# Side-chain changes in a minibinder against a sea cucumber death domain

The surface that the binder covered on the death domain-containing protein of Stichopus japonicus was mostly helical, combining hydrophobic side chains with acidic and amide groups and a few loop residues. The binder, an 84-residue miniprotein, met it with two helices. All structures and outcomes described here were computed, with no affinity measurement behind them.

Target sequence: MPFEIQPFTRTLQCLRPNMANVNQAAQDQDMFEQALEEQVTEHELRAIAPIIANDRMNVARNLGLENHEIANIEANCYGAGRGGIEETALQMLIRWKRSNGQQATKGILINALRISGFQEVAQTLEGNIN

Starting binder: QSAYEAMQEANDQMVEFQRLAREVAEMDPSARLLRLAEEARELVREINRVIFRPRMDRAELRALTAELRRVNREVEREIRRAQQ

This is the structural model for those sequences.
């Protein structure tokens, strides 16, 4: 090959990103963004509930539960043998998931966790998607 | 405006859309209401994409949030009109 294959063409090839790496990064980002639109699973909620239990009401409000819904869940979970605040938090998360169906997405959950002050949990969930 | 404040405002509007979508699901919506609700849903998708990009563009997030706020108000007006 001649040393001087068109300077413009050579510059483009030298600056051209590796097409396999570029295509993989774009596909990875698309899959991540599509996963954010998926409904949260009950398994994920069970993993989260113990971590947010002390701040369950703030998380529930940032997910869009109304105060009367939160109060009803607190009242129904109050008492011996009910699993305490961790089960109460889980029931709030399940109510959110059930009430919103396909709109109860991973993206909304992760953002609500971030603004509620659970950035490490949010980052962990974000990383598990990838 | 901080990134936190922009994400809070976006969350407020996405939560508002969740409430409106539940109302729409409980009714027999007009074609206009369905079109508006679908527009709001797409804005929620775009907001999530922006929030979770490696370099979040705050101006883009604020613009999408303002547009979702506008569309949410139109959805609510259509719901109220249908309930009259």
């Amino acid at each position: 090959m001649p040393f001087e294959i068109q300077p413009f063409t050579r510059t483009l090839q030298c600056l051209r990103p590796n097409m396999a790496n570029v295509n993989q990064a774009a596909q990875d980002q698309d899959m991540f963004e599509q996963a954010l639109e998926e409904q949260v699973t009950e398994h994920e909620l069970r993993a989260i509930a113990p971590i947010i239990a002390n701040d369950r009401m703030n998380v529930a409000r940032n997910l869009g539960l109304e105060n009367h819904e939160i109060a009803n869940i607190e009242a129904n979970c109050y008492g011996a043998g009910r699993g305490g605040i961790e089960e109460t938090a889980l029931q709030m998360l399940i109510r959110w998931k059930r009430s919103n169906g396909q709109q109860a997405t991973k993206g909304i959950l992760i953002n609500a966790l971030r603004i509620s002050g659970f950035q490490e949990v949010a980052q962990t969930l974000e990383g598990n998607i990838n | 405006q901080s990134a936190y404040e922009a994400m809070q405002e976006a969350n407020d509007q996405m939560v508002e859309f969740q409430r409106l979508a539940r109302e729409v699901a409980e009714m027999d919506p007009s074609a206009r209401l369905l079109r508006l609700a679908e527009e709001a849903r797409e804005l929620v998708r775009e907001i999530n994409r922006v929030i979770f990009r490696p370099r979040m563009d705050r101006a883009e997030l604020r613009a999408l949030t303002a547009e979702l706020r506008r569309v949410n108000r139109e959805v609510e007006r259509e719901i109220r009109r249908a309930q009259q």

On binder helix 1, Tyr4 and Asn11 lay against target Ile115, while Gln18 and Arg22 reached target Asn100. On helix 2, Arg45 and Arg49 faced target glutamates, and Asn48, Ile51 and Phe52 met the target helix carrying Gly107 and Asn111. Each variant was made from the running best, initially the starting binder, and compared with it.

## p.Phe17Tyr/p.Arg45Ile

Together, p.Phe17Tyr/p.Arg45Ile were expected to reduce affinity greatly. Binder Phe17 had only grazed target Gln103, while Arg45 had rested against target Glu37. The variant could not be placed reliably on the target. Losing a positive charge beside a glutamate may have mattered, but the two changes were not separated.

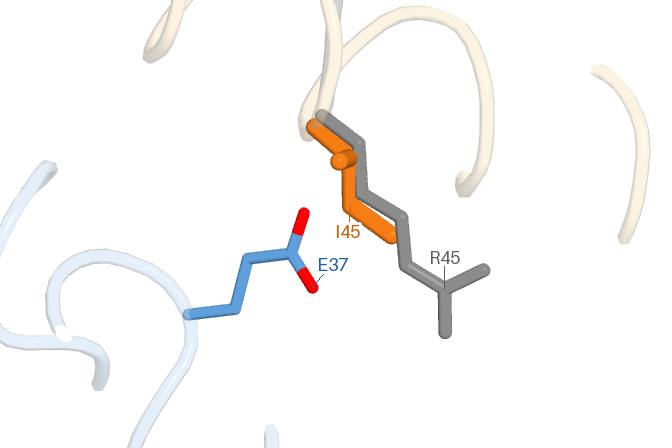
The p.Arg45Ile change near target Glu37, overlaid on the earlier pose, with the old side chain gray, the new one orange and target residues blue. These views use one predicted model apiece and draw its polar contacts as dashes; the text counts only contacts that most of the models share.

## p.Asn48Leu

With p.Asn48Leu, a large reduction in affinity was expected. Binder Asn48 had sat against target Gly107, and the leucine variant yielded no dependable complex. Glycine lets a neighbouring helix approach closely, so a bulkier, nonpolar residue may have fitted poorly against its backbone.

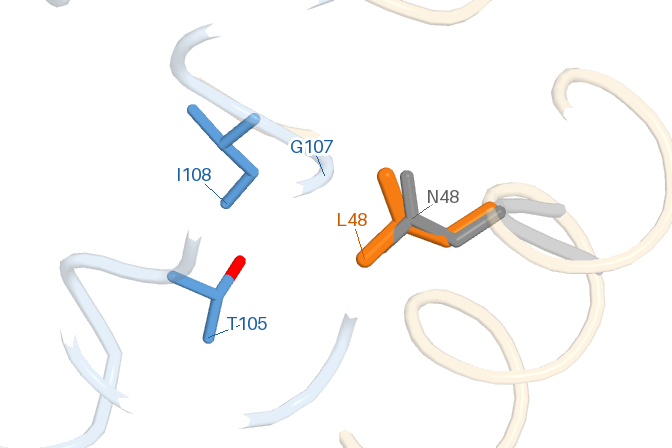
The p.Asn48Leu change on the earlier pose, with target Thr105, Gly107 and Ile108.

## p.Phe52His

The change p.Phe52His was expected to reduce affinity sharply. Binder Phe52 had nestled among target Phe32, Leu36, Gly107, Ile110, Arg114 and Glu126; with histidine, the binding mode became uncertain. A smaller, more polar ring probably suited the hydrophobic part of this pocket poorly.

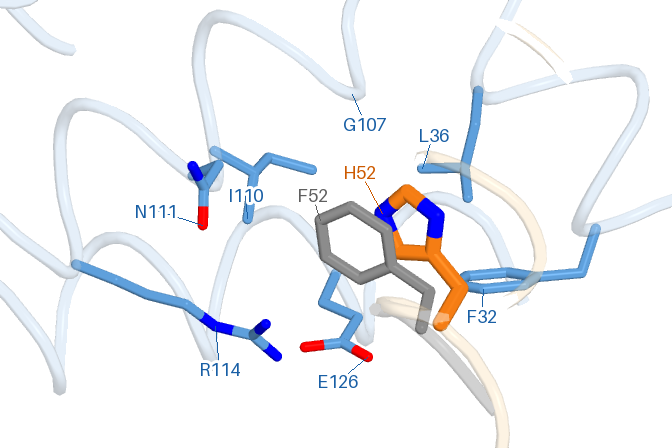
The p.Phe52His change on the earlier pose, among target residues including Phe32, Leu36 and Ile110.

## p.Arg45Pro

Expected affinity was greatly reduced by p.Arg45Pro. The binder arginine beside target Glu37 was gone, and no trustworthy arrangement emerged. Proline also lacks the backbone amide hydrogen that a helix uses, so it may have distorted helix 2.

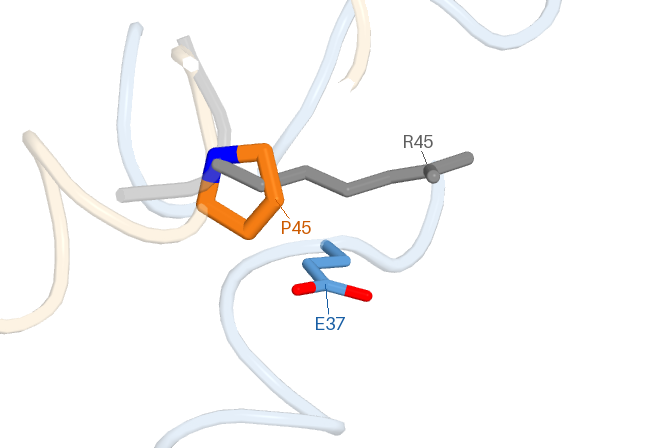
The p.Arg45Pro change on the earlier pose, beside target Glu37.

## p.Ala21Ser

The change p.Ala21Ser was expected to enhance affinity greatly. Ala21, on binder helix 1, had made no consistent contact with the target, and serine just brushed target Gln103. A small hydroxyl group is compatible with such a polar neighbour, but so faint a contact did not explain the size of the gain. This variant became the running best.

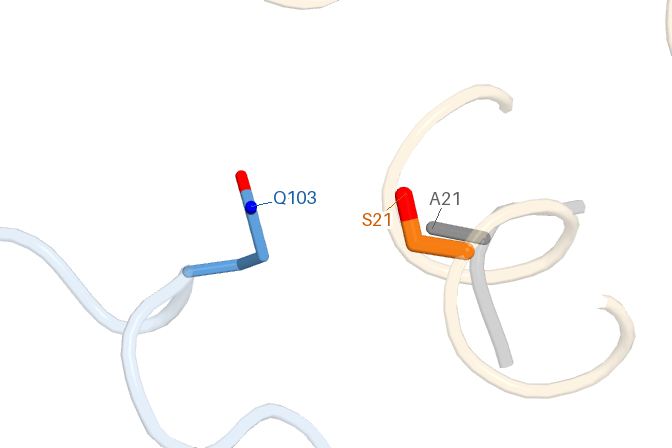
The p.Ala21Ser change beside target Gln103.

## p.Ile51Gln

For p.Ile51Gln, the expectation was much reduced affinity. In the running best, binder Ile51 leaned on target Asn111 and had a backbone hydrogen bond with target Arg114. Glutamine only skimmed both, and a new hydrogen bond from binder Asn11 to target Asn111 did not compensate. Nonpolar packing seemed valuable here even against a polar residue.

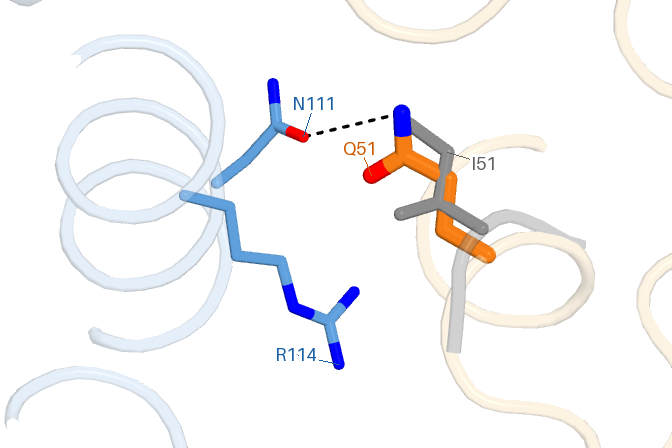
The p.Ile51Gln change with target Asn111 and Arg114.

## p.Asn11Tyr

Introducing p.Asn11Tyr was expected to reduce affinity severely. Binder Asn11 had hydrogen-bonded to the backbone of target Asn62 while touching target Ile115. The variant had no reliable placement, perhaps because a large ring could not fit where the short amide had reached the backbone.

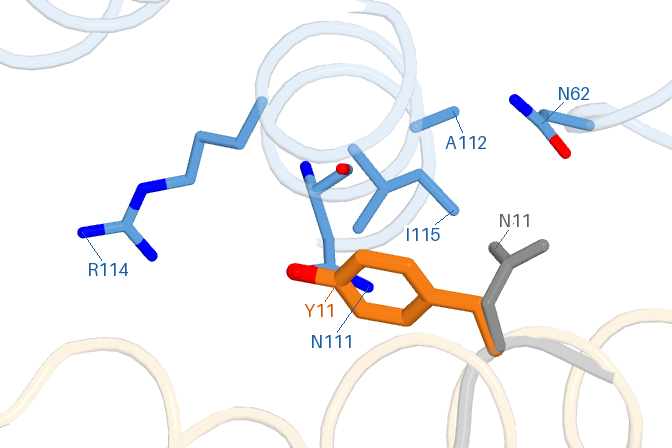
The p.Asn11Tyr change on the earlier pose, with target residues including Asn62 and Ile115.

## p.Ile51Lys

A steep reduction in affinity was expected from p.Ile51Lys. Binder Ile51 had engaged target Asn111 and Arg114, whereas lysine left the complex poorly defined. Like glutamine, it removed a compact hydrophobic group, and its charge may also have been repelled by target Arg114.

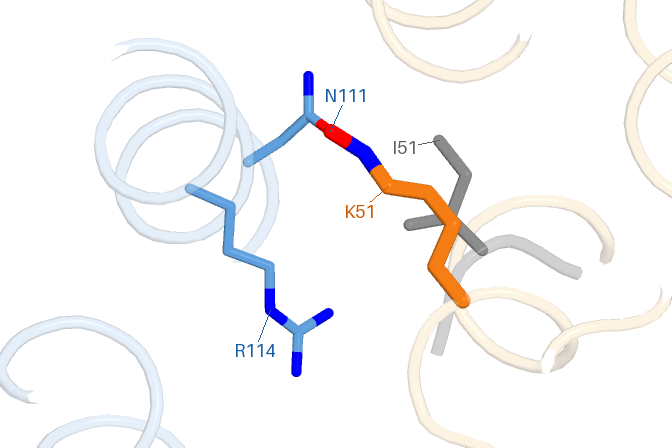
The p.Ile51Lys change with target Asn111 and Arg114.

## p.Arg22Lys/p.Phe52Ile

The pair p.Arg22Lys/p.Phe52Ile was expected to reduce affinity. Binder Lys22 stayed against target Ser99 but lacked arginine's hydrogen bond to target Asn100. Binder Ile52 retained target Phe32, Leu36 and Glu126 while losing Gly107, Ile110 and Arg114. Elsewhere, binder Met14 gained contact with target Asn111, and binder Val15 lost target Leu63. Either shortened side chain could have contributed.

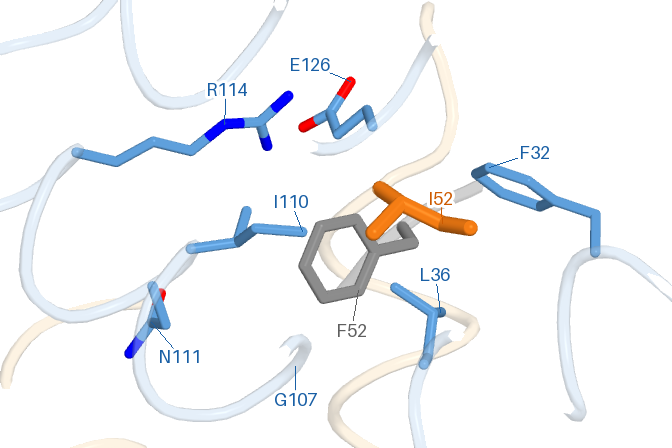
The p.Phe52Ile change among target residues including Phe32, Leu36 and Glu126.

## p.Glu42His/p.Glu46Asp

Combining p.Glu42His/p.Glu46Asp was expected to reduce affinity greatly. Neither glutamate on binder helix 2 had touched the target consistently, and the variant could not be positioned with confidence, so contacts offered no explanation. Both replacements favor helices less than glutamate does, which may have played a part.

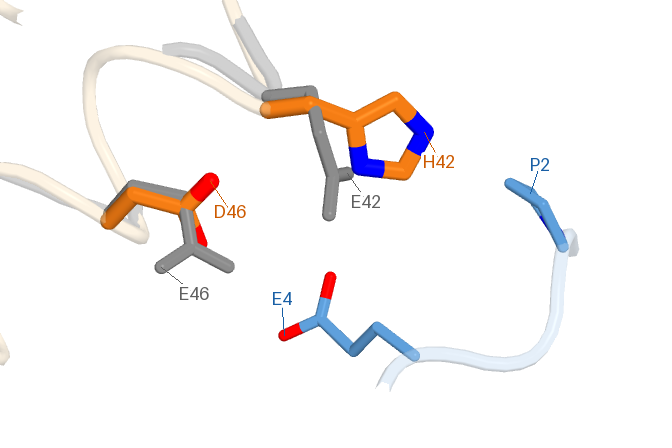
The p.Glu42His/p.Glu46Asp changes on the earlier pose, with target Pro2 and Glu4.

## p.Met7Ile/p.Gln18Met

The pair p.Met7Ile/p.Gln18Met was expected to enhance affinity. On binder helix 1, residue 7 grazed target Asn111 and Ile115 both before and after. Met18 gave up glutamine's hydrogen bonds to target Trp96 and the Leu63 backbone but remained against target Asn100 and Ile108. Binder Phe17 also settled onto target Gln103, and binder Arg49 gained a salt bridge with target Glu37.

Flexible, nonpolar methionine may have suited the partly hydrophobic surroundings of target Ile108, although neither change was tested alone. Both joined Ser21 in the new running best.

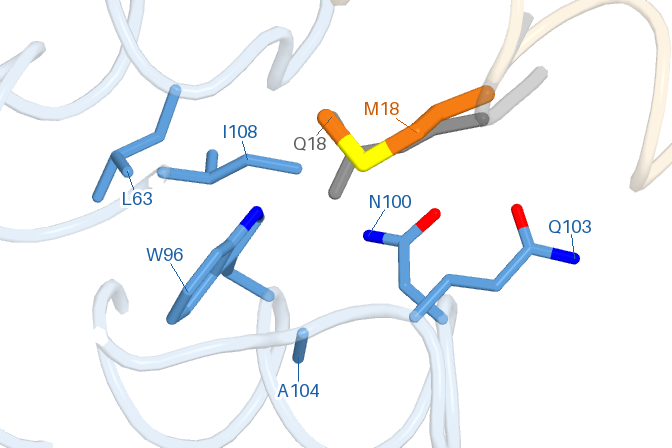
The p.Gln18Met change with target residues including Leu63, Trp96, Asn100 and Ile108.

## p.Ser21Thr/p.Arg49Phe

Reduced affinity was expected for p.Ser21Thr/p.Arg49Phe. Binder Thr21 lost serine's light touch on target Gln103. Binder Phe49 lay against target Glu33 and Glu37 but could not replace arginine's salt bridge to Glu37. An uncharged ring seemed a poor partner for these acids, though the threonine may have shared responsibility.

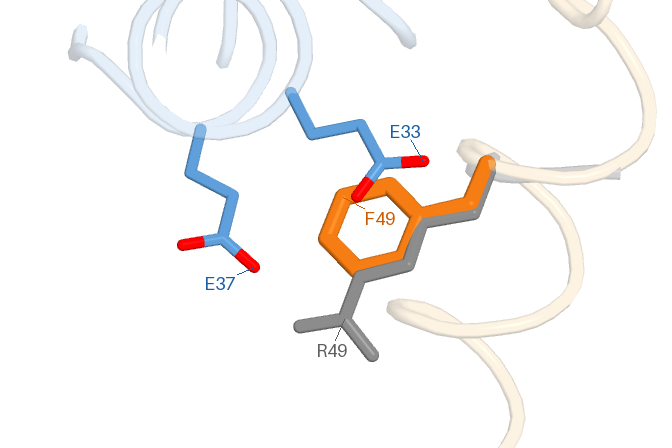
The p.Arg49Phe change with target Glu33 and Glu37.

## p.Asn48Leu

Made on the updated running best, p.Asn48Leu was again expected to reduce affinity greatly. Binder Leu48 kept asparagine's contact with target Gly107 and added target Ile108, but binder Ile51 lost its packing against target Asn111. Leucine may have made room for itself at its neighbour's expense, a reminder that an added contact need not improve an interface.

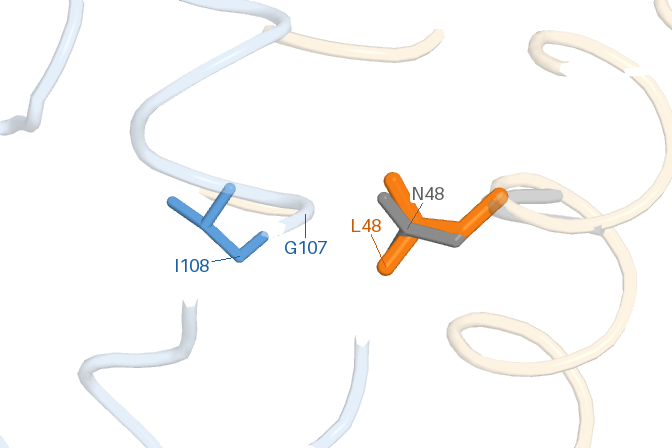
The p.Asn48Leu change with target Gly107 and Ile108.

## p.Phe52Ile

On its own, p.Phe52Ile was expected to reduce affinity. Binder Ile52 still reached target Phe32 and Leu36, but no longer Gly107, Ile110, Arg114 or Glu126. Hydrophobicity alone was apparently insufficient without the reach of the ring.

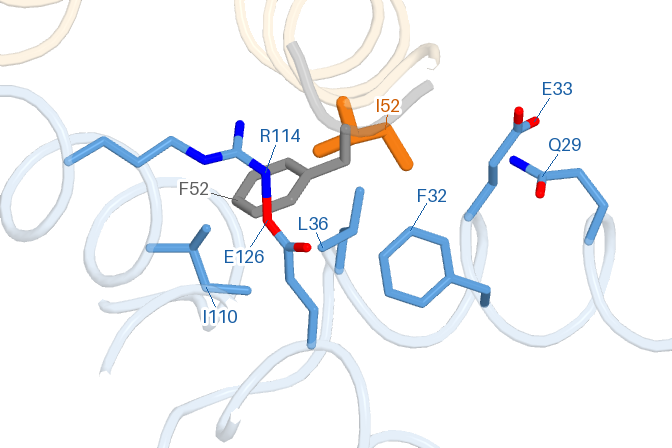
The p.Phe52Ile change among target residues including Phe32, Leu36, Ile110 and Arg114.

## p.Arg45Lys

With p.Arg45Lys, affinity was expected to stay about the same. Binder Lys45 preserved both the packing and the salt bridge that arginine made with target Glu37, and binder Met18 gained contact with target Trp96. Either long, positive side chain seemed adequate. The running best kept Arg45.

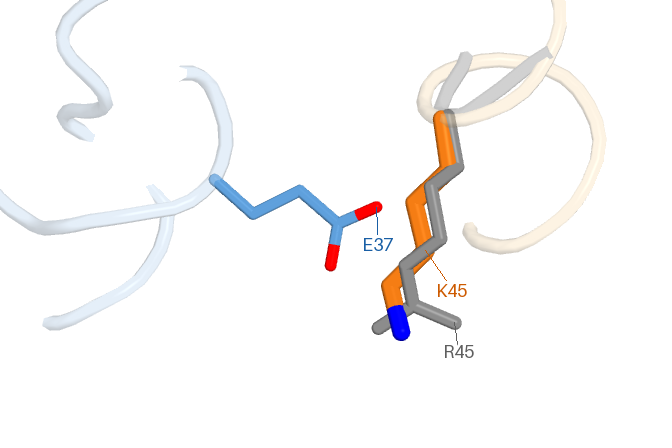
The p.Arg45Lys change beside target Glu37.

## p.Phe52Val

The change p.Phe52Val was expected to reduce affinity. Of the target residues around binder Phe52, valine held only Phe32 and Leu36, probably leaving the pocket underfilled. A new contact between binder Met14 and target Asn111 did not make up the difference.

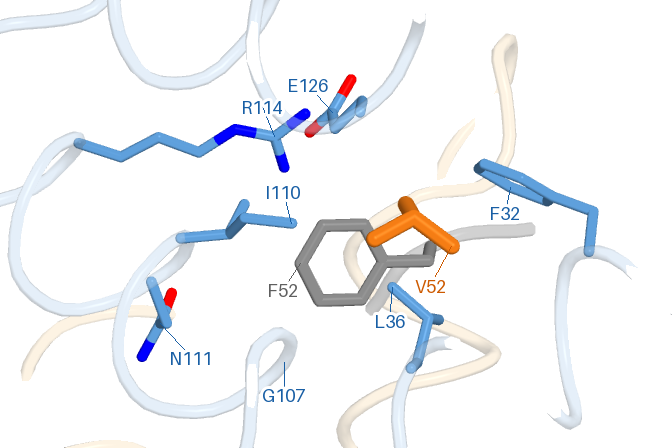
The p.Phe52Val change among target residues including Phe32, Leu36 and Ile110.

## p.Gln8Ile/p.Asn48Leu

For p.Gln8Ile/p.Asn48Leu, a large reduction in affinity was expected. Gln8 on binder helix 1 had lightly touched target Ile115, and binder Asn48 had met target Gly107; the variant gave no credible complex. Leu48 alone had been very costly in the same background, so it could account for the result, leaving the effect of Ile8 unknown.

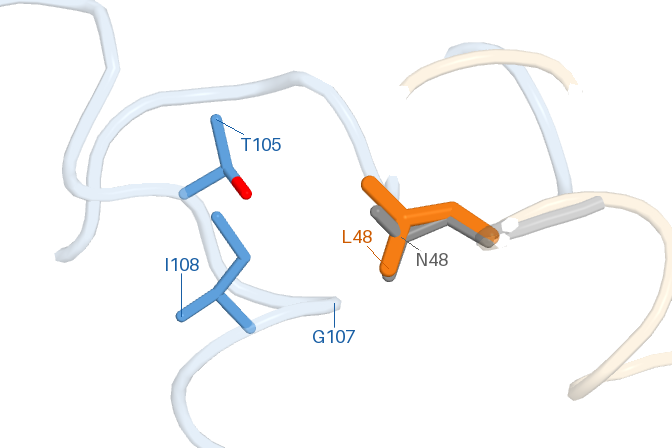
The p.Asn48Leu change on the earlier pose, near target Thr105, Gly107 and Ile108.

## p.Phe52Tyr

Adding a hydroxyl through p.Phe52Tyr was expected to reduce affinity. Binder Tyr52 kept most of phenylalanine's contacts and hydrogen-bonded to the backbone of target Gly107 and Asn111, but lost target Arg114. Binder Met18 also gained contact with target Trp96, and binder Arg49 a salt bridge with target Glu33. The contacts did not readily explain the loss; perhaps stripping water from the hydroxyl cost more than its new bonds returned.

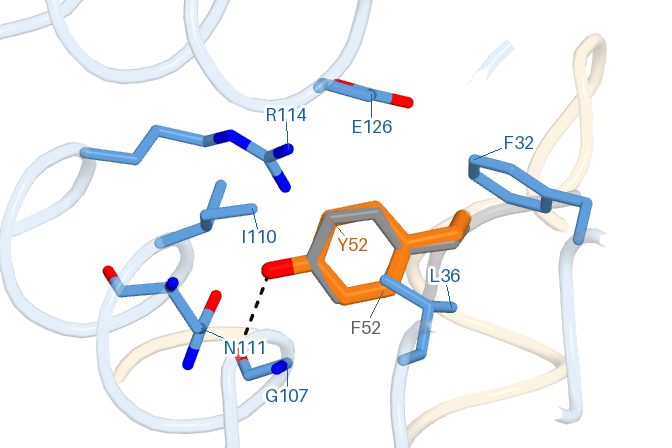
The p.Phe52Tyr change among target residues including Gly107, Asn111 and Arg114.

## p.Ile51Val

Expected affinity was reduced by p.Ile51Val. Shorter by one carbon, binder Val51 only brushed target Asn111 and Arg114, where isoleucine had rested firmly on Asn111. The salt bridge from binder Arg49 to target Glu37 also disappeared. Valine cost less than glutamine or lysine had in an earlier background, suggesting that both nonpolar character and length mattered.

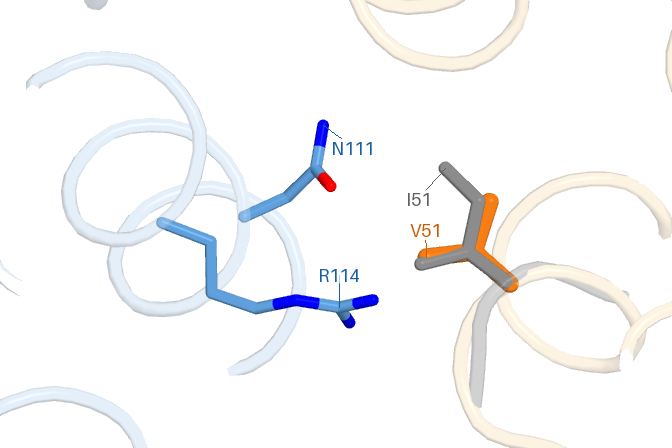
The p.Ile51Val change with target Asn111 and Arg114.

## The resulting design

The overall best carried p.Met7Ile/p.Gln18Met/p.Ala21Ser, which together were expected to enhance affinity greatly over the starting binder. Its interface was predicted with confidence.

Final binder: QSAYEAIQEANDQMVEFMRLSREVAEMDPSARLLRLAEEARELVREINRVIFRPRMDRAELRALTAELRRVNREVEREIRRAQQ

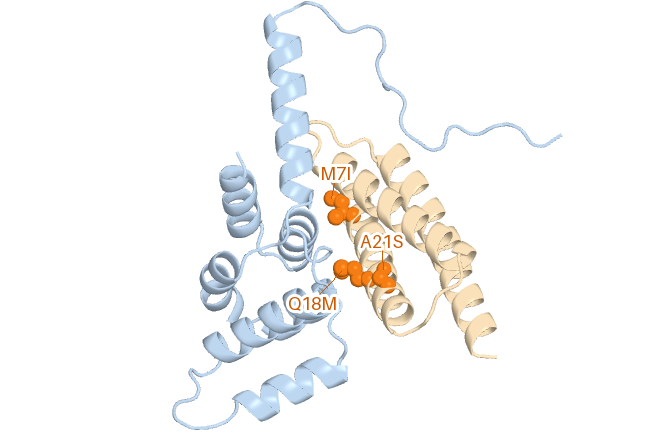
The whole final complex, with the target pale blue, the binder pale orange and the side chains changed by p.Met7Ile/p.Gln18Met/p.Ala21Ser as orange spheres.

## What this target wanted from a binder

On binder helix 1, the predictions favored serine at position 21, near target Gln103, and Met18 against target Asn100 and Ile108, the latter tested only together with Ile7. They preferred a short amide to tyrosine at position 11, beside the backbone of target Asn62. Binder Tyr4, Val15, Phe17 and Arg22 completed this face, though their individual importance was not isolated.

On binder helix 2, the predictions favored phenylalanine at 52 for the pocket around target Phe32, Leu36 and Ile110, isoleucine at 51 against target Asn111, and asparagine at 48 against target Gly107. Facing target Glu33 and Glu37, they favored positive side chains: arginine or lysine at 45 and, on the evidence of a paired change, arginine at 49. They argued against smaller or more polar residues at 52, shorter or polar ones at 51, leucine at 48, proline at 45, and the histidine and aspartate pair at 42 and 46, even though those two positions had made no steady contact with the target.